Side-chain substitutions in a minibinder against a Chryseobacterium DUF6705 protein

The target was a DUF6705 domain-containing protein from Chryseobacterium, or possibly one domain of it, with this sequence: MQKNIFILFIFFYSYIAGQKFPIKRTFDYSKWYIIKGKDLKRGDYFKDKKGKYNPYIGTWYYKENDLVFILKLQKVQFLFASKDNKSYYWWYMDRMVSTFKIIKDNIVLIDNLNAPAINTSYQKDKKEKDQYGSFMMGVDENSLGGQLRDTNLKYFYAYIYYNNIDDKIKIKLNKISSCKYSAMQNEPLCLIPNEIELSRYKSDN

The starting design was a three-helix minibinder of 77 residues: GHDRRYELFDDAQKRAQALVNNPRISLDDLMDEMHRVAGQLQAAKDAGASAEEVERLRHELQVYFLAVMFWTTERRR

Computed backbone of the complex, before any changes:
Amino acid sequence: MQKNIFILFIFFYSYIAGQKFPIKRTFDYSKWYIIKGKDLKRGDYFKDKKGKYNPYIGTWYYKENDLVFILKLQKVQFLFASKDNKSYYWWYMDRMVSTFKIIKDNIVLIDNLNAPAINTSYQKDKKEKDQYGSFMMGVDENSLGGQLRDTNLKYFYAYIYYNNIDDKIKIKLNKISSCKYSAMQNEPLCLIPNEIELSRYKSDN
Amino acid sequence: GHDRRYELFDDAQKRAQALVNNPRISLDDLMDEMHRVAGQLQAAKDAGASAEEVERLRHELQVYFLAVMFWTTERRR
Repeated sequence: MQKNIFILFIFFYSYIAGQKFPIKRTFDYSKWYIIKGKDLKRGDYFKDKKGKYNPYIGTWYYKENDLVFILKLQKVQFLFASKDNKSYYWWYMDRMVSTFKIIKDNIVLIDNLNAPAINTSYQKDKKEKDQYGSFMMGVDENSLGGQLRDTNLKYFYAYIYYNNIDDKIKIKLNKISSCKYSAMQNEPLCLIPNEIELSRYKSDN
Repeated sequence: GHDRRYELFDDAQKRAQALVNNPRISLDDLMDEMHRVAGQLQAAKDAGASAEEVERLRHELQVYFLAVMFWTTERRR
């Protein structure tokens, strides 16, 4: 009986004490701009406390003719971690990340829609580094700005804004430099128009 | 409107990418500049500066914010 109780306590302590990169201080995301690099401390977390990212969370759908583009946007608590000499330096920031699916002429060209959201720059091996997906960052009070890219290339800077009247997002892409090369013109992201409007995907009733 | 905001974002992302591509600029340098510009923006707002000057400083802040975000994402300089 005493050994069983001791084993239960070890299990509980292991469960609650196992965090490698604990959060120590939490700030609103807006404080990110005012903290100097040398004053950023281990365990700092810049949280979207005001929910500025919340309207964008979900799965978004665009179809025109034979082109279908499905975009999933998620908010993650993103871990930035690196090793400095013999110790780790780490901090967190809320970040928007995306996955997507592209169908052209009923052929699926890309589908990482249900891939796990990437939530860290910390690498235990090289494969995790190569799995960075698209990501979006806030640029002002009413929009996101960032990158849409696949596993091979950084293609496009994207500007996204939400219209709460009709519950739609609009995406504007800068593709000119990336899609000029003939070897890149067949890349699936080059098929997406420079400006599109997406409706929120709703599950079947 | 959003066409103007897109043009400003497009300018900011190009300038941010140039900063990230410069091998002489560290993440600490970018964060220090971001902090300095944020202080300038707050000081301008406190002094009642024009809407144009406040917007110019917001745009400069956006450049450094995007540079930090791109730097932390790419990590391949």

The target site lay largely on strands, which carried hydrophobic residues such as F80, M137, Y157 and Y159 alongside polar ones such as R95, Q147 and N174. A helix contributed W32 and Y33. All structures and binding outcomes described here were computed, and none was measured in the laboratory.

The substitution M69->H, in binder helix 3, was disfavored by the calculation. Neither this variant nor the starting design could be placed reliably on the target, so contacts could not explain the difference. The start remained the working design, the best sequence so far and the basis for the next variant.

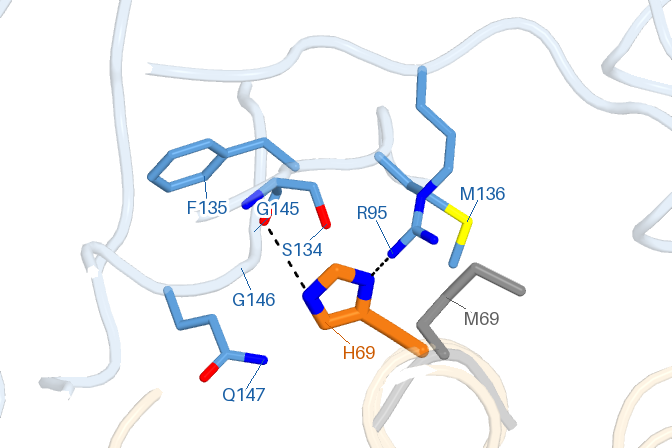
Binder substitution M69->H near target R95, F135 and M136, with the old side chain in gray, the new one in orange and target residues in blue. Here and below, any dashes link polar atoms that lie close in one sampled model; the text goes by what most predictions agree on, which may be fewer bonds.

D10->V, in helix 1, underperformed in silico and was set aside. It exchanged a carboxylate for a small hydrophobic group, but the binder's position was again too uncertain to interpret.

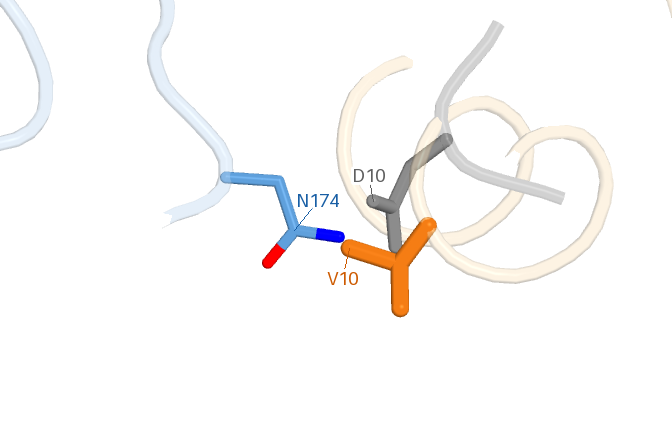
Binder substitution D10->V beside target N174.

With F65->K, in helix 3, predicted affinity increased. The binder now took up a well-defined position, with K65 lying against target W32 and Y33. Lysine can rest its methylene groups on aromatic rings while keeping its charge in water, which may have suited this spot. K65 was carried forward.

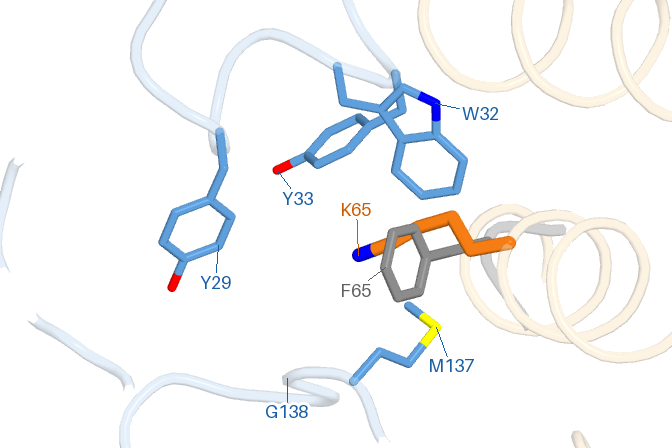
Binder substitution F65->K with target W32, Y33 and M137.

Y6->E, in helix 1, decreased predicted affinity. The tyrosine had packed against target Y159 and K172 and hydrogen-bonded to the backbone of L173, whereas the variant had no dependable placement. Glutamate probably could not replace the ring's surface and reach, even with a target lysine nearby. Y6 was retained.

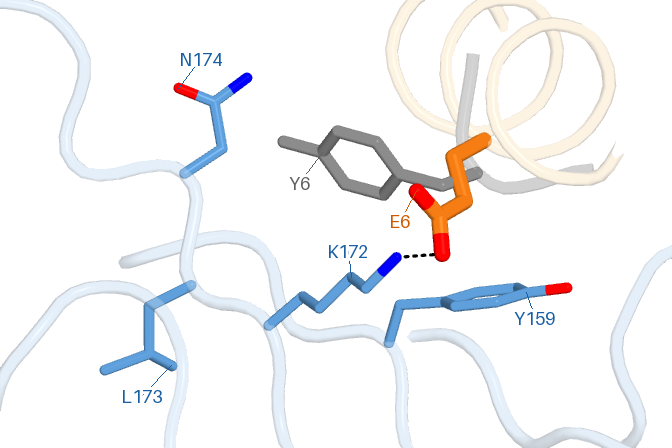
Binder substitution Y6->E with target Y159, K172 and L173.

Q13->A, also in helix 1, was strongly favored by the calculation. Both side chains touched target Y157, but with alanine, binder F9 gained contact with target G146, while binder E74 lost a hydrogen bond to target Q147. The small, helix-favoring residue may have let the helix settle more closely onto the strands. A13 joined K65 in the working design.

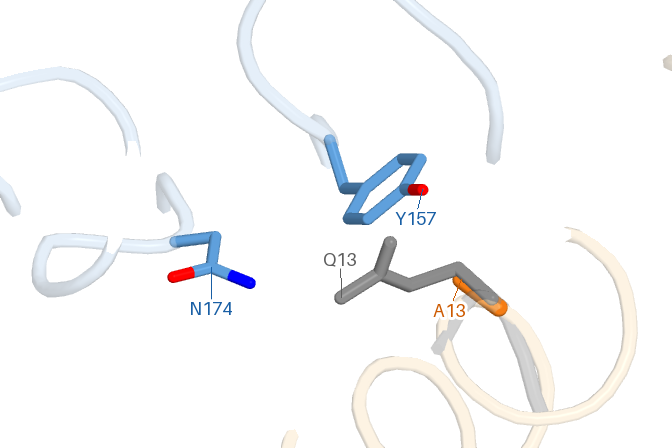
Binder substitution Q13->A near target Y157 and N174.

M69->H, repeated on this background, left predicted affinity about the same. Methionine had contacted target W32, M93, R95, F135 and M137. Histidine hydrogen-bonded to R95 and lay against F135, M136 and M137. Nearby binder residues gained packing, while binder R5 lost its packing with target Y159. These changes apparently balanced, and M69 stayed.

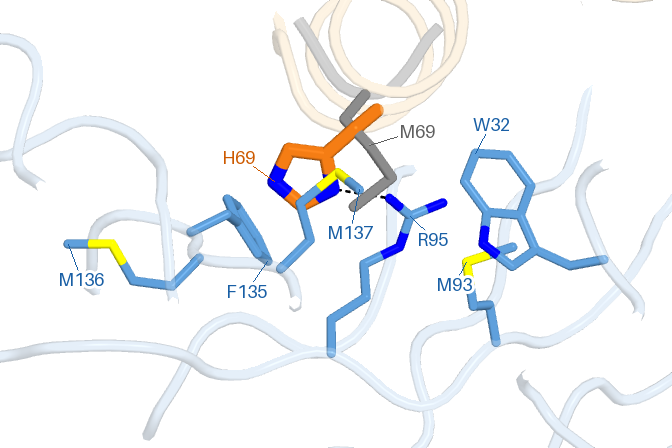
Binder substitution M69->H among target W32, R95, F135 and M137.

R5->W, in helix 1, underperformed in silico and was not kept. Arginine had formed a salt bridge with target D140 and leaned on Y159. Tryptophan kept only the Y159 contact, and binder H2 lost its packing against that ring. The added bulk seemingly did not make up for the lost charge pair.

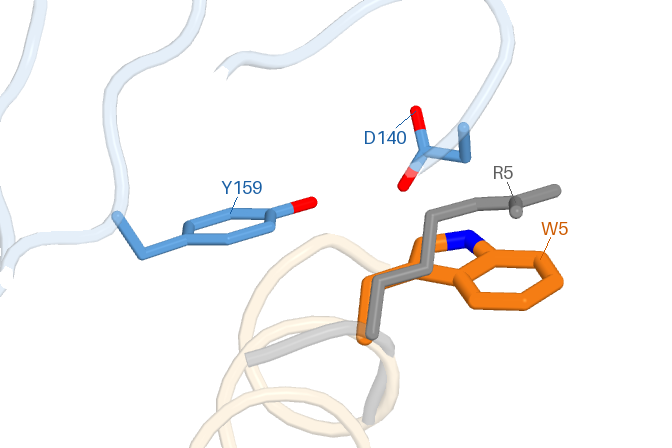
Binder substitution R5->W with target D140 and Y159.

The calculation disfavored M34->H, in helix 2, so methionine remained. It had rested against target W32 and Y33, whereas histidine touched only Y33 and hydrogen-bonded to its backbone. Binder F9 also lost contact with target G146. A polar ring here may have shifted the binder at the expense of packing elsewhere.

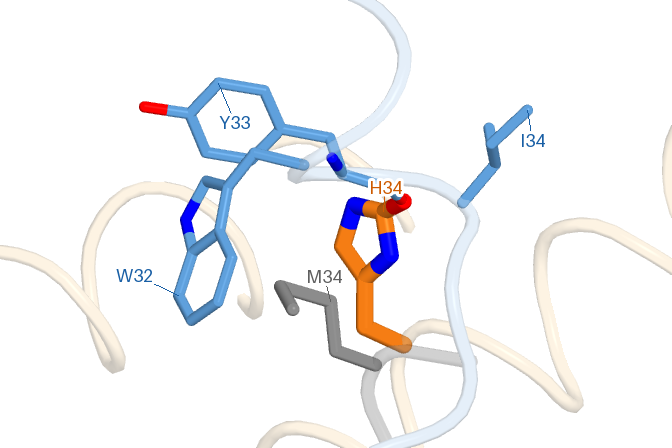
Binder substitution M34->H beside target W32, Y33 and I34.

Predicted affinity decreased sharply with Q17->L, in helix 1. Glutamine's hydrogen bond to target Y155 gave way to leucine packing against Y157. Binder H35 gained contacts with target I34 and K36, but binder H2 no longer packed against target Y159. The position probably needed a polar group, although these changes did not fully explain so large a drop. Q17 was kept.

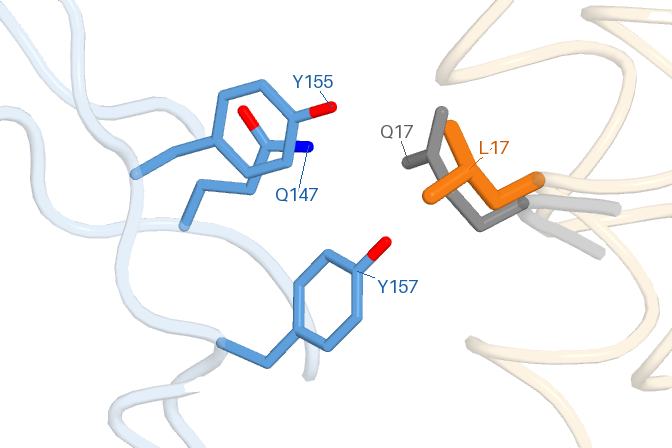
Binder substitution Q17->L with target Q147, Y155 and Y157.

F9->H, in the same helix, was strongly disfavored by the calculation. Phenylalanine had covered target V139, G145, G146, Y157, A158 and Y159, and with histidine no reliable arrangement of the complex emerged. Glycines leave room for a ring to lie close to a strand's backbone, and the smaller, more polar imidazole was probably ill suited to burial there. F9 stayed.

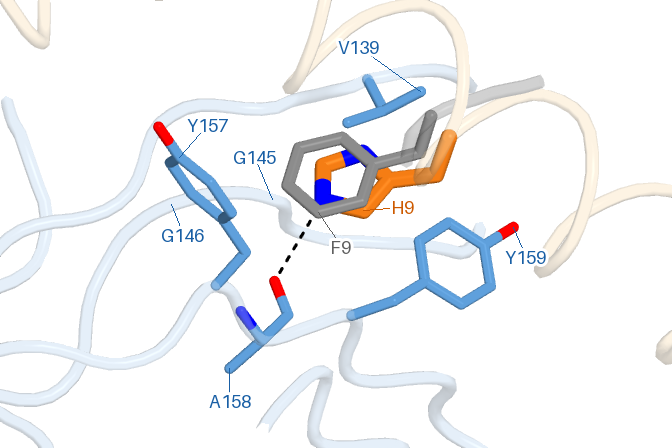
Binder substitution F9->H among target V139, G145, G146, Y157 and Y159.

D10->V, now made alongside K65 and A13, outperformed the working design in silico. Aspartate had both touched and hydrogen-bonded to target N174. Valine kept the packing alone, and binder H35 gained contact with target Y33. Removing a charge that was costly to strip of water may have outweighed the lost bond. The same substitution had been disfavored in the starting design, so its benefit perhaps depended on an already seated helix. V10 was carried forward.

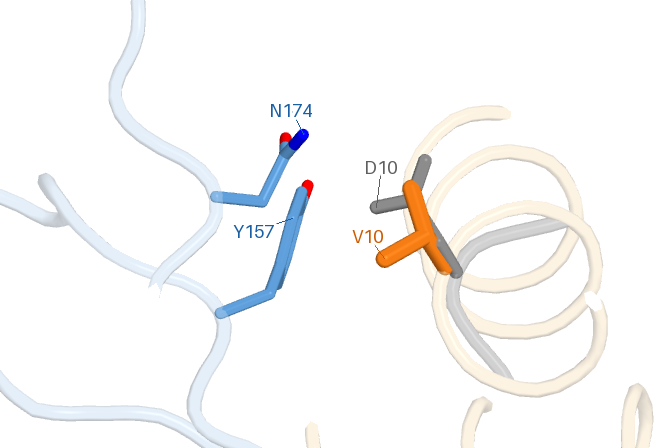
Binder substitution D10->V near target Y157 and N174.

M31->F, in helix 2, made little difference to predicted affinity and was not adopted. Phenylalanine preserved methionine's contact with target W91 and added W32, while binder R76 gained a hydrogen bond to the backbone of target T120. The extra contacts brought no evident advantage.

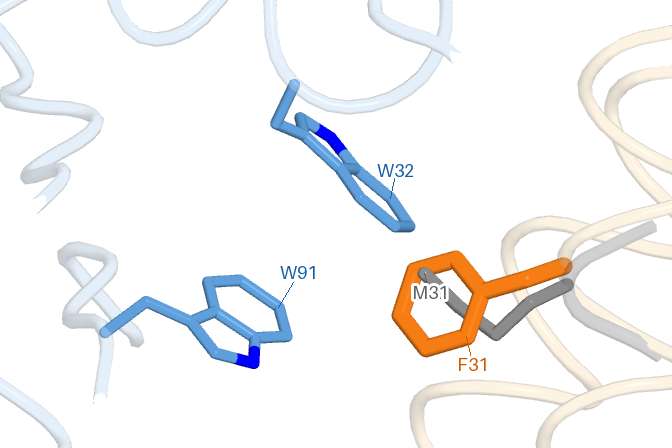
Binder substitution M31->F with target W32 and W91.

R77->Q, in the binder's terminal loop, was neutral in the calculation. Arginine had no consistent partner, whereas glutamine touched target S82 and K83, hydrogen-bonded to the K83 backbone, and paired its own backbone with those of S121 and Q123. The cost of ordering a flexible chain end may have offset these gains. The working design was unchanged.

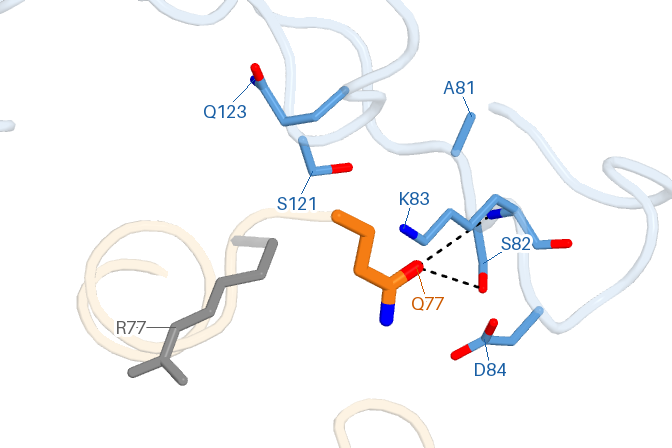
Binder substitution R77->Q with target S82, K83, S121 and Q123.

M69->H, tested with V10 present, again performed about as well as the working design in silico. Histidine traded packing against target R95 for a hydrogen bond to it, kept F135 and M137, and lost M136. This mixed polar and hydrophobic patch appeared to accept either residue once the binder had a defined position. M69 was retained.

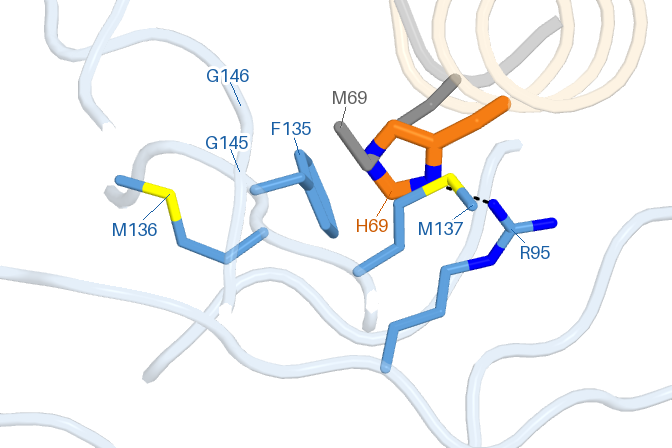
Binder substitution M69->H near target R95, F135, M136 and M137.

F70->H, in helix 3, decreased predicted affinity and was dropped. Phenylalanine had spanned target G146, Q147 and Y157, but histidine reached only Q147. Binder V68, M69 and T72 also lost packing against target F80, R95 and F78, respectively, although binder H35 gained a hydrogen bond to the target backbone. The larger nonpolar ring probably helped hold helix 3 against the strands.

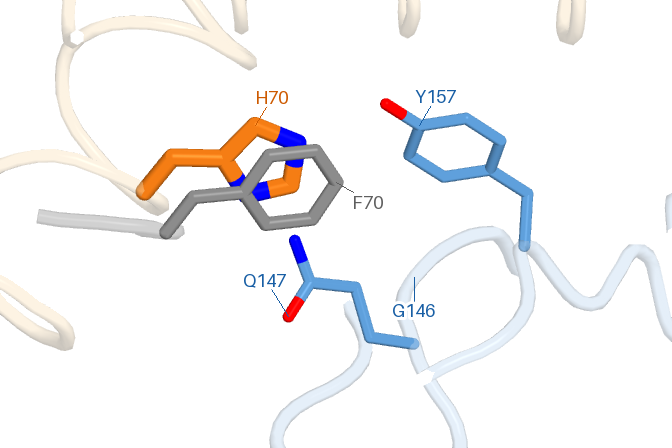
Binder substitution F70->H with target G146, Q147 and Y157.

With M34->A, in helix 2, predicted affinity was essentially unchanged, and methionine was kept. Alanine lost target W32 and only grazed Y33, while binder H35 gained a hydrogen bond to the Y33 backbone. Methionine's packing thus seemed dispensable, suggesting that the earlier penalty at this position came from introducing histidine.

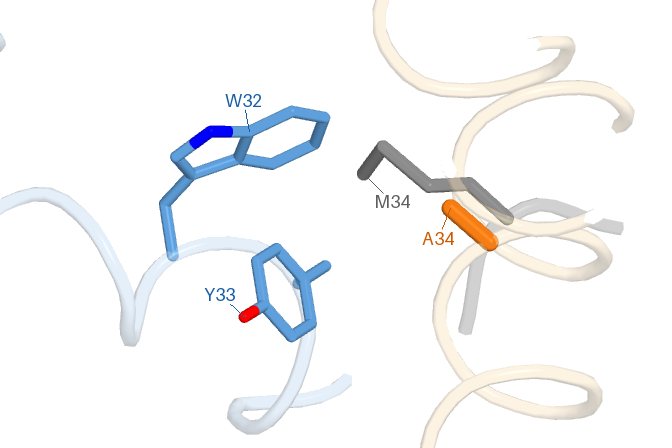
Binder substitution M34->A beside target W32 and Y33.

R76->F, in the terminal loop, was neither favored nor disfavored by the calculation. Its contact moved from target I118 to S121, and binder V68 and T72 lost packing against target F80 and F78, respectively. The rearrangement was apparently tolerated, but it was not carried forward.

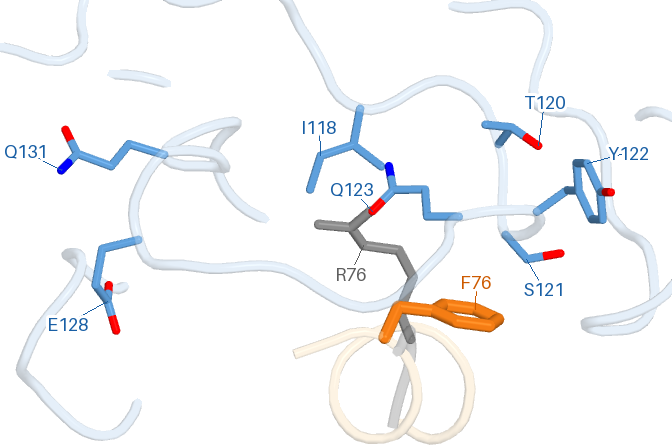
Binder substitution R76->F near target I118, T120 and S121.

The best design overall combined D10->V, Q13->A and F65->K. It far outperformed the start in silico, had a confidently predicted interface, and had this sequence: GHDRRYELFVDAAKRAQALVNNPRISLDDLMDEMHRVAGQLQAAKDAGASAEEVERLRHELQVYKLAVMFWTTERRR

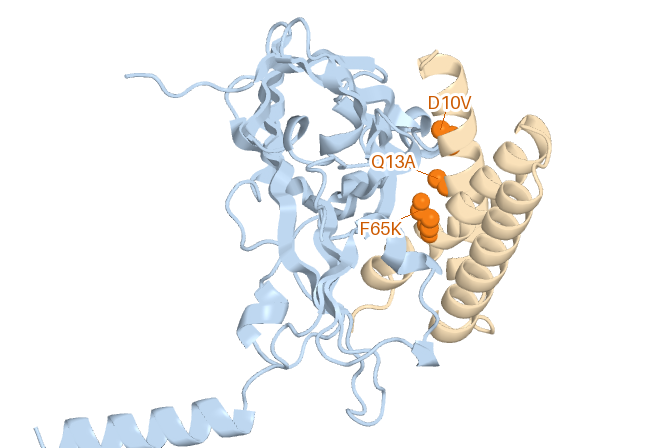
The whole final complex, with the target in pale blue, the binder in pale orange and the side chains from D10->V, Q13->A and F65->K as orange spheres.

Taken together, the predictions favored a binder that laid aromatic rings on the target's strands. Binder F9 and F70 covered the surface around target G146 and Y157, and binder Y6 combined packing against target Y159 with hydrogen bonds to the target backbone. Around these rings, the calculation preferred a small residue at binder position 13, valine over aspartate at 10 once the binder was seated, and arginine over tryptophan at 5. It also preferred a hydrogen-bonding glutamine at 17, whose partner in the final model was target Q147, and lysine over phenylalanine at 65, against target W32 and Y33.

The predictions argued against histidine at binder positions 9, 34 and 70, glutamate at 6 and leucine at 17. Positions 31, 76 and 77 tolerated the substitutions tried, as did 69 in a seated binder, and 34 accepted alanine. Additional contacts at these tolerant positions did not increase predicted affinity, which appeared to depend more on preserving the aromatic rings and fitting the side chains around them.